# Side-chain swaps in a minibinder against a parabasalid Sm protein

The target is an Sm protein from Parabasalia, or possibly one domain of it. The site lies mostly on its β-strands, where hydrophobic and aromatic side chains mix with polar ones, and extends onto loops that carry charged residues.

Target sequence: MSEKPMPQDYIRLSMEKRVKVKVQEGQELEGVLHAYDEHYNIILGDVLESIMGLDKNGKFIPVRQNQIDMLFVRGDRIVSIATI

Starting binder, 93 residues: MSMRDKLASSDKLIAAIKQGAAADPDPSMYDIARGLFLSQFGLEGDPELVRLLDEALDEARRAAGGRGDPERIVEVLRDFVRLLRRRYERERR

Here is the predicted structure of the unmutated complex.
Amino acid sequence: MSEKPMPQDYIRLSMEKRVKVKVQEGQELEGVLHAYDEHYNIILGDVLESIMGLDKNGKFIPVRQNQIDMLFVRGDRIVSIATI
Amino acid sequence: MSMRDKLASSDKLIAAIKQGAAADPDPSMYDIARGLFLSQFGLEGDPELVRLLDEALDEARRAAGGRGDPERIVEVLRDFVRLLRRRYERERR
Repeated sequence: MSEKPMPQDYIRLSMEKRVKVKVQEGQELEGVLHAYDEHYNIILGDVLESIMGLDKNGKFIPVRQNQIDMLFVRGDRIVSIATI
Repeated sequence: MSMRDKLASSDKLIAAIKQGAAADPDPSMYDIARGLFLSQFGLEGDPELVRLLDEALDEARRAAGGRGDPERIVEVLRDFVRLLRRRYERERR
């Protein structure tokens, strides 16, 4: 079951604010929301991308981080969006 | 973000959309590009601009045989930004 994000009003109010976006397969994104559509495809700017993995004890930790100037994210990969 | 700033950064926005279209050449990218431009440029209140964008994307979709064609999408979006820039400069207050 896909965990779709919040109502349309919340994402519209998040425009030009910094958001944390959890995506499928252990990836987290933090960036400024520049654009969205009705299916929650989005454009983020000033993006910190965190690739999450498991350490030897089974705990989630960031194993790689990248900075991306502008990134398109498909809505069907998004688990959650939250303003920070 | 002001309209001036949005227009100035449009090349980066279009490049991000191109990368998304190239990674997964899904015919839905025409509709996605449309929606992203509506929100980024606040086009909801200008039906003529929405119509012009829709006509250009529909033509590109037909020319690509319904396939997701990143280069055609980019061309449409760049031409549309030029239109927006001209209107913004004409309507400046």

All structures and outcomes here are computed predictions, and none has been measured in a laboratory. Each step makes one or more swaps in the working design, meaning the best binder so far, and is compared with it. Swapped positions always belong to the binder.

## 1. Positions 12 and 36

The first step swaps K to R at position 12, in helix 1, and L to W at position 36, in helix 2. K12 forms a salt bridge with target D69 and rests on target M70, while L36 sits among target A35, Y36, I42, I43 and F72. The pair is predicted to be very harmful. No reliable binding pose emerges. Tryptophan may be too bulky here, although the swaps cannot be judged separately.

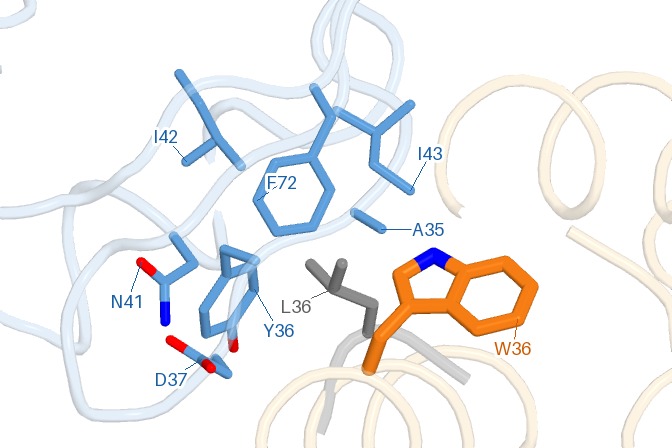
L to W at position 36, with the old side chain gray, the new one orange, and target residues including Y36, I43 and F72 blue. Each close-up shows one of several predicted models, with close polar atoms joined by dashes; the text counts only contacts that most of the models share.

## 2. Positions 16, 32 and 39

This step combines A to L at position 16, I to R at position 32 and S to A at position 39. In helix 1, A16 touches target M70 and L71. In helix 2, I32 meets target N41 and F72, and S39 lies against target Y36, hydrogen-bonding to its backbone. The variant comes out far behind in the prediction. Its placement is uncertain, but alanine cannot make serine's side-chain hydrogen bond, and arginine brings charge to a largely nonpolar contact.

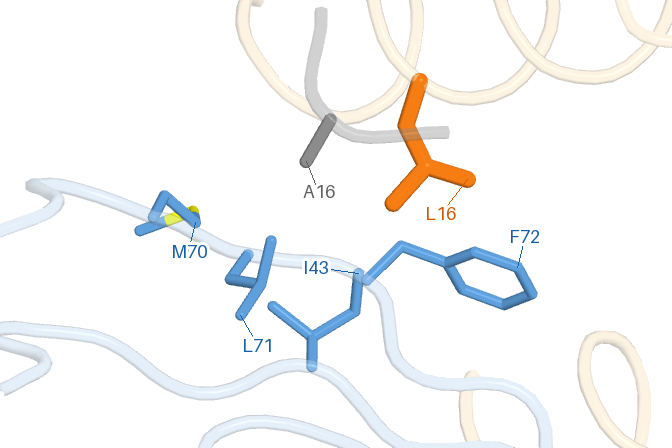
A to L at position 16, laid onto the earlier design's pose beside target M70 and L71.

## 3. Positions 20, 36 and 39

The swaps are G to F at position 20, L to V at position 36 and S to M at position 39. G20, in helix 1, grazes target F72, while L36 and S39 both contact target Y36. Predicted binding is much weaker. The complex has no dependable arrangement, perhaps because a shorter residue 36 and a missing serine hydroxyl loosen helix 2.

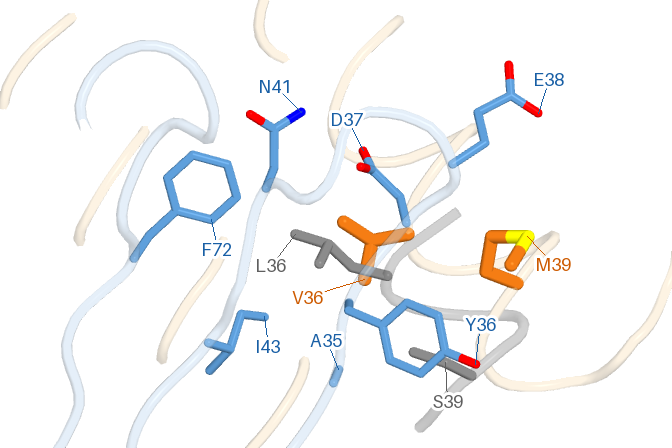
L to V at position 36 and S to M at position 39, near target Y36 and I43.

## 4. Positions 13, 28 and 36

Next come L to Y at position 13, S to R at position 28 and L to A at position 36. L13, in helix 1, and L36 both lean on target I43, while S28, in helix 2, just reaches target R74. These swaps are expected to hurt badly. Without a trustworthy pose the cause is open, though alanine would leave much of leucine's space empty.

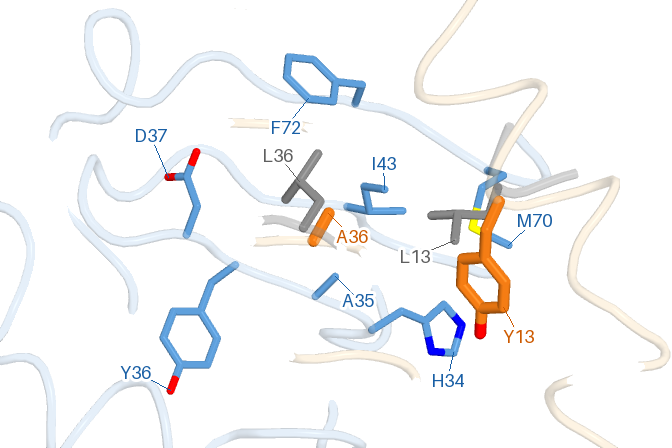
L to A at position 36 and L to Y at position 13, near target H34, I43 and F72.

## 5. Positions 1 and 36

M to Y at position 1 accompanies L to V at position 36. M1, in a loop, touches target E16, and L36 spans the patch from target Y36 to F72. The prediction puts this variant far behind. Y1 adds target H34 and binder D24 pairs with target R74. However, V36 reaches only target N41 and I43, and binder S39 shifts its packing from target Y36 to A35. The shrunken contact at position 36 plausibly outweighs the gains.

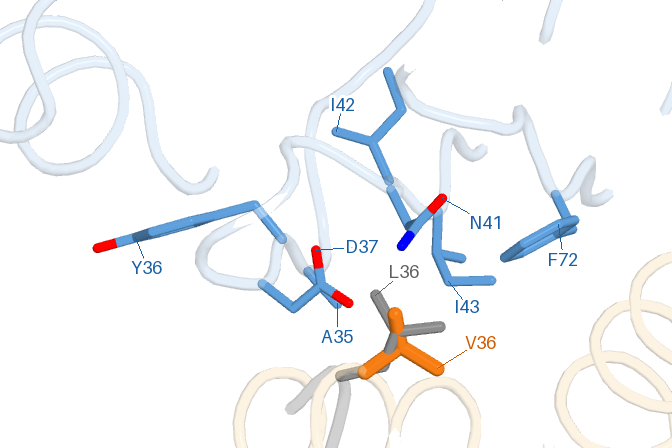
L to V at position 36, with target Y36, N41, I43 and F72.

## 6. Positions 29, 32 and 36

Helix 2 receives M to L at position 29, I to L at position 32 and L to F at position 36. All the old residues touch target F72. Predicted binding is weaker. F36 keeps leucine's partners and adds target D37 and N41, and L32 keeps those of isoleucine, but L29 loses steady contact. The salt bridge to target R74 passes from binder D26 to D24. Broader contact at position 36 does not, it seems, guarantee a better overall fit.

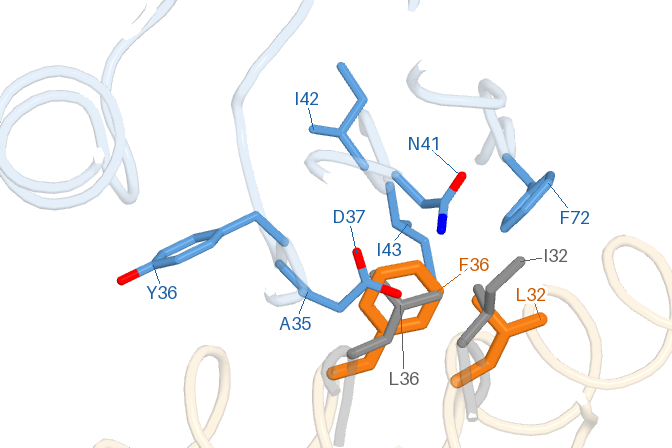
L to F at position 36 and I to L at position 32, beside target Y36, N41 and F72.

## 7. Positions 32 and 35

This step makes I to Y at position 32 and G to Y at position 35. I32 lies against target N41 and F72, and G35, a helical turn away, skims target Y36 and D37. The combination is predicted to be severely harmful. The binder finds no settled position, possibly because the added rings hold helix 2 off the target.

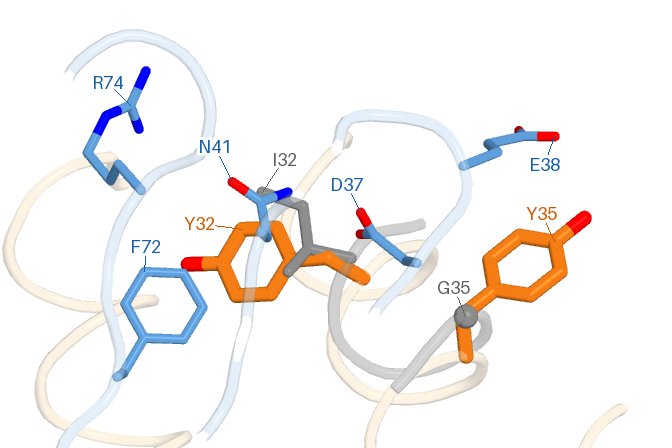
I to Y at position 32 and G to Y at position 35, near target D37, N41 and F72.

## 8. Positions 9 and 32

The starting binder, still the working design, receives S to I at position 9 and I to T at position 32. S9, in helix 1, has no stable partner, whereas I32 touches target N41 and F72. The variant comes out ahead in the prediction and becomes the working design.

I9 lightly brushes target H34 and M70, as T32 does target D37 and N41. Binder M1 gains target H34, binder A16 gains target I43, and binder D24 replaces D26 opposite target R74. Binder M29 and L36 lose target F72 and I42, respectively. The benefit may come from this resettling of the interface, and neither swap can claim it alone.

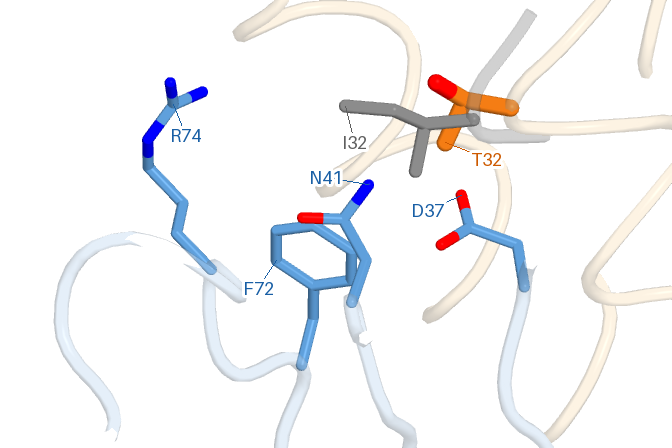
I to T at position 32, with target D37, N41, F72 and R74.

## 9. Positions 13, 36 and 39

The swaps are L to I at position 13, L to E at position 36 and S to T at position 39. L13 now touches target H34 and M70, L36 covers the patch around target I43, and S39 bonds to the backbone of target Y36. Much weaker binding is predicted. No convincing pose results. Glutamate would be costly to bury among nonpolar groups, especially beside the acidic target D37.

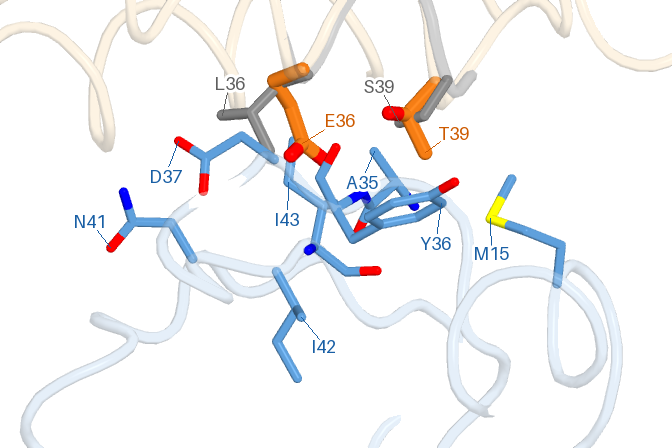
L to E at position 36 and S to T at position 39, laid onto the earlier design's pose near target Y36, D37 and I43.

## 10. Positions 20 and 32

G to M at position 20 joins T to Y at position 32. The old contacts are faint, G20 with target F72 and T32 with target D37 and N41. The pair is expected to hurt greatly. The binder cannot be placed with confidence, and, as in step 7, tyrosine may crowd position 32.

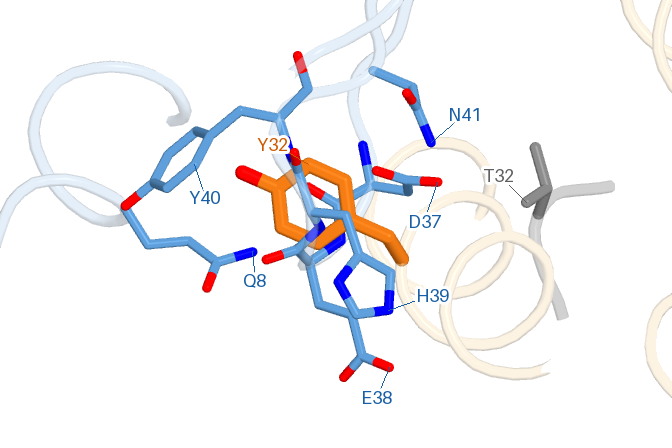
T to Y at position 32, laid onto the earlier design's pose near target D37 and N41.

## 11. Position 9

A single swap, I to V at position 9, shortens the side chain that brushes target H34 and M70. It is predicted to be harmful. V9 makes no lasting contact, suggesting that isoleucine's extra reach matters even where the touch is light.

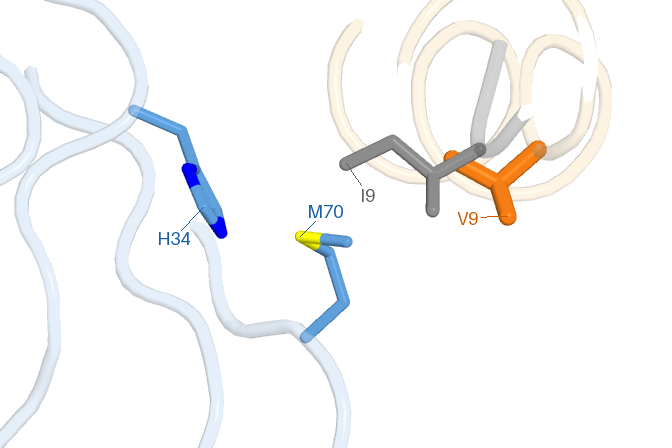
I to V at position 9, beside target H34 and M70.

## 12. Positions 9, 20 and 36

This step makes I to Q at position 9, G to S at position 20 and L to A at position 36. I9 grazes target H34 and M70, G20 grazes target F72, and L36 nestles among target Y36, I43, F72 and their neighbours. The result falls far behind in the prediction. Its pose is unreliable, and the loss of hydrophobic bulk at positions 9 and 36 is a likely cause.

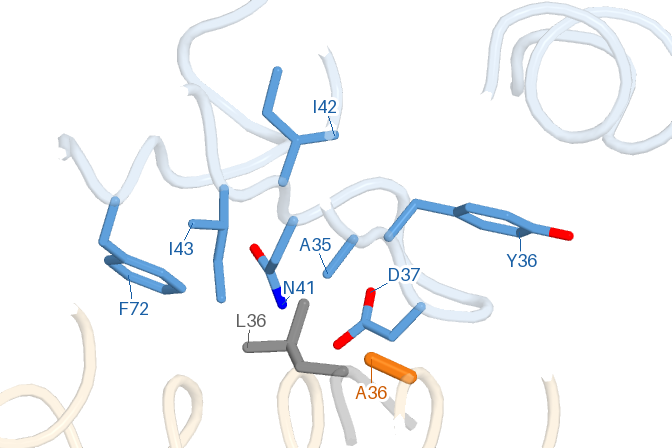
L to A at position 36, with target Y36, I43 and F72.

## 13. Position 12

The only swap is K to R at position 12, where lysine lies against target D69 in a salt bridge. Predicted binding is stronger, and R12 enters the working design. Arginine keeps the bridge and touches target M70, so its longer side chain may serve both neighbours better in this setting.

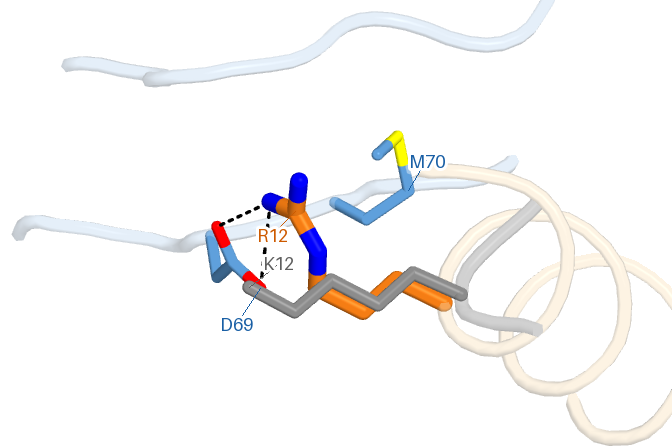
K to R at position 12, beside target D69 and M70.

## 14. Positions 12, 20 and 40

R to K at position 12 comes with G to A at position 20 and Q to H at position 40. R12 engages target D69 and M70, G20 skims target F72, and Q40, in helix 2, has only glancing contact with target M15, E16, H34 and A35. The set is predicted to be helpful, and all of it is carried forward.

K12 retains both partners, A20 rests on target F72, and H40 hydrogen-bonds to the backbone of target H34. Since lysine reverses the previous gain, the benefit probably lies with A20, H40 or both.

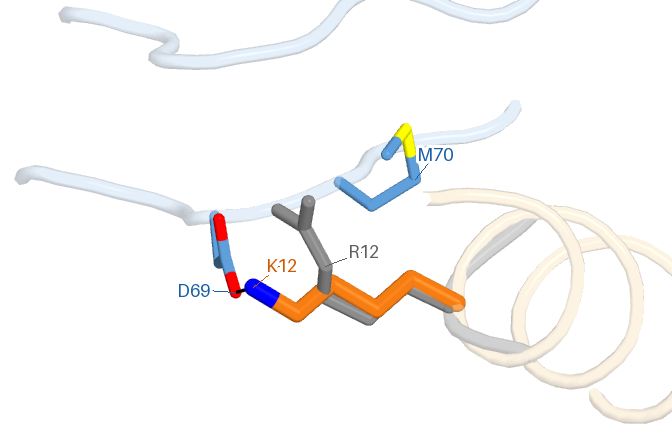
R to K at position 12, beside target D69 and M70.

## 15. Positions 1 and 20

The swaps are M to Q at position 1 and A to R at position 20, whose old residues touch target E16 and F72, respectively. They are predicted to be harmless but offer no gain, so the working design stands. Both contacts persist, although R20 approaches the like-charged target R74. Position 20 can apparently accommodate a long, flexible side chain.

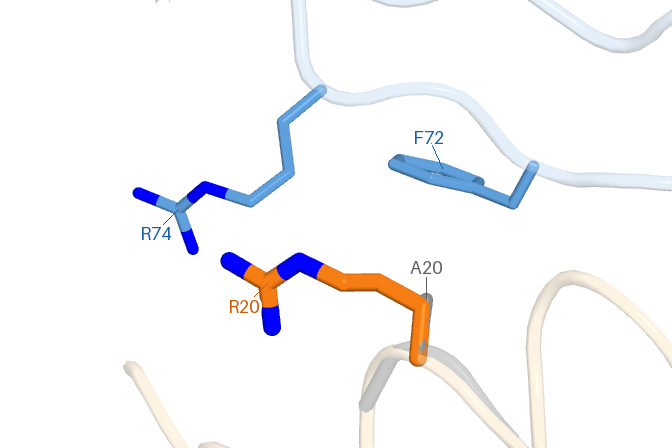
A to R at position 20, near target F72 and R74.

## 16. Positions 12, 16 and 24

This step makes K to R at position 12, A to V at position 16 and D to Y at position 24. K12 engages target D69 and M70, A16 lightly touches target I43, M70 and F72, and the loop residue D24 pairs with target R74. The variant comes out about level in the prediction and is not kept. R12 preserves its salt bridge, V16 settles against target I43 and M70, and Y24 lies on target R74. Added packing may offset the lost charge pair.

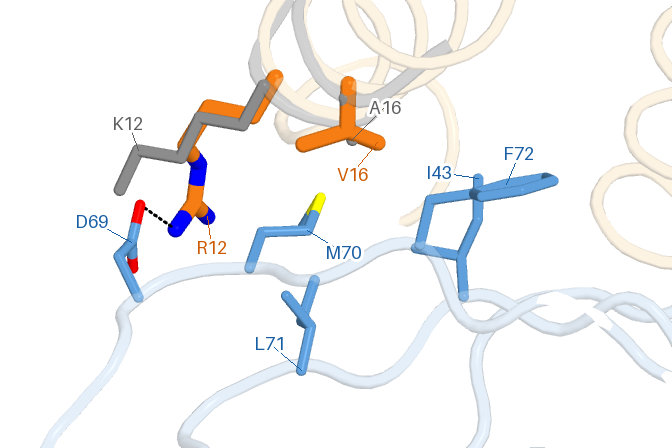
K to R at position 12 and A to V at position 16, near target I43, D69 and M70.

## The final design and what the target asks of it

The best design is that of step 14, which is far ahead of the start in the prediction and has a confidently modelled interface. It carries S to I at position 9, G to A at position 20, I to T at position 32 and Q to H at position 40.

Final sequence: MSMRDKLAISDKLIAAIKQAAAADPDPSMYDTARGLFLSHFGLEGDPELVRLLDEALDEARRAAGGRGDPERIVEVLRDFVRLLRRRYERERR

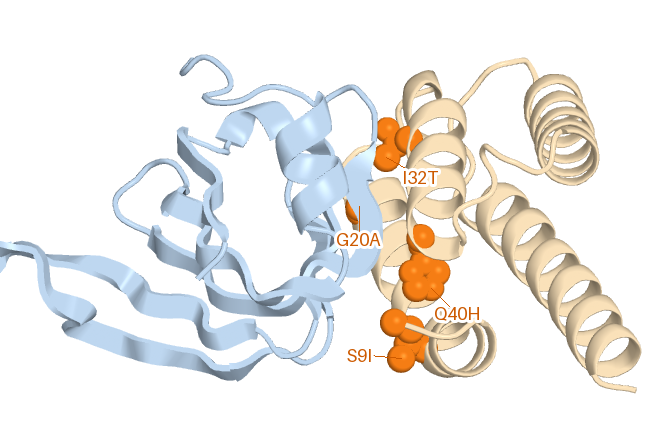
The final complex, with the target pale blue, the binder pale orange, and side chains that differ from the start as orange spheres.

The predictions favor a hydrophobic centre built on binder L36, which covers target A35, Y36, I43 and F72. Helix 1 extends it, with I9 on target H34 and M70, L13 and I17 on target I43, and A20 on target F72.

Around this centre they favor matched polar groups. Lysine or arginine at position 12 pairs with target D69, and binder D24 pairs with target R74, though that bridge appears replaceable. Binder T32 hydrogen-bonds to target D37, while binder S39 and H40 bond to the target backbone at Y36 and H34, respectively.

The predictions argue against shortening I9 and, less directly, against tyrosine or arginine at position 32 or replacing L13, L36 or S39. Every variant with those latter changes falls behind, but each also carries other swaps, so their individual costs remain an inference.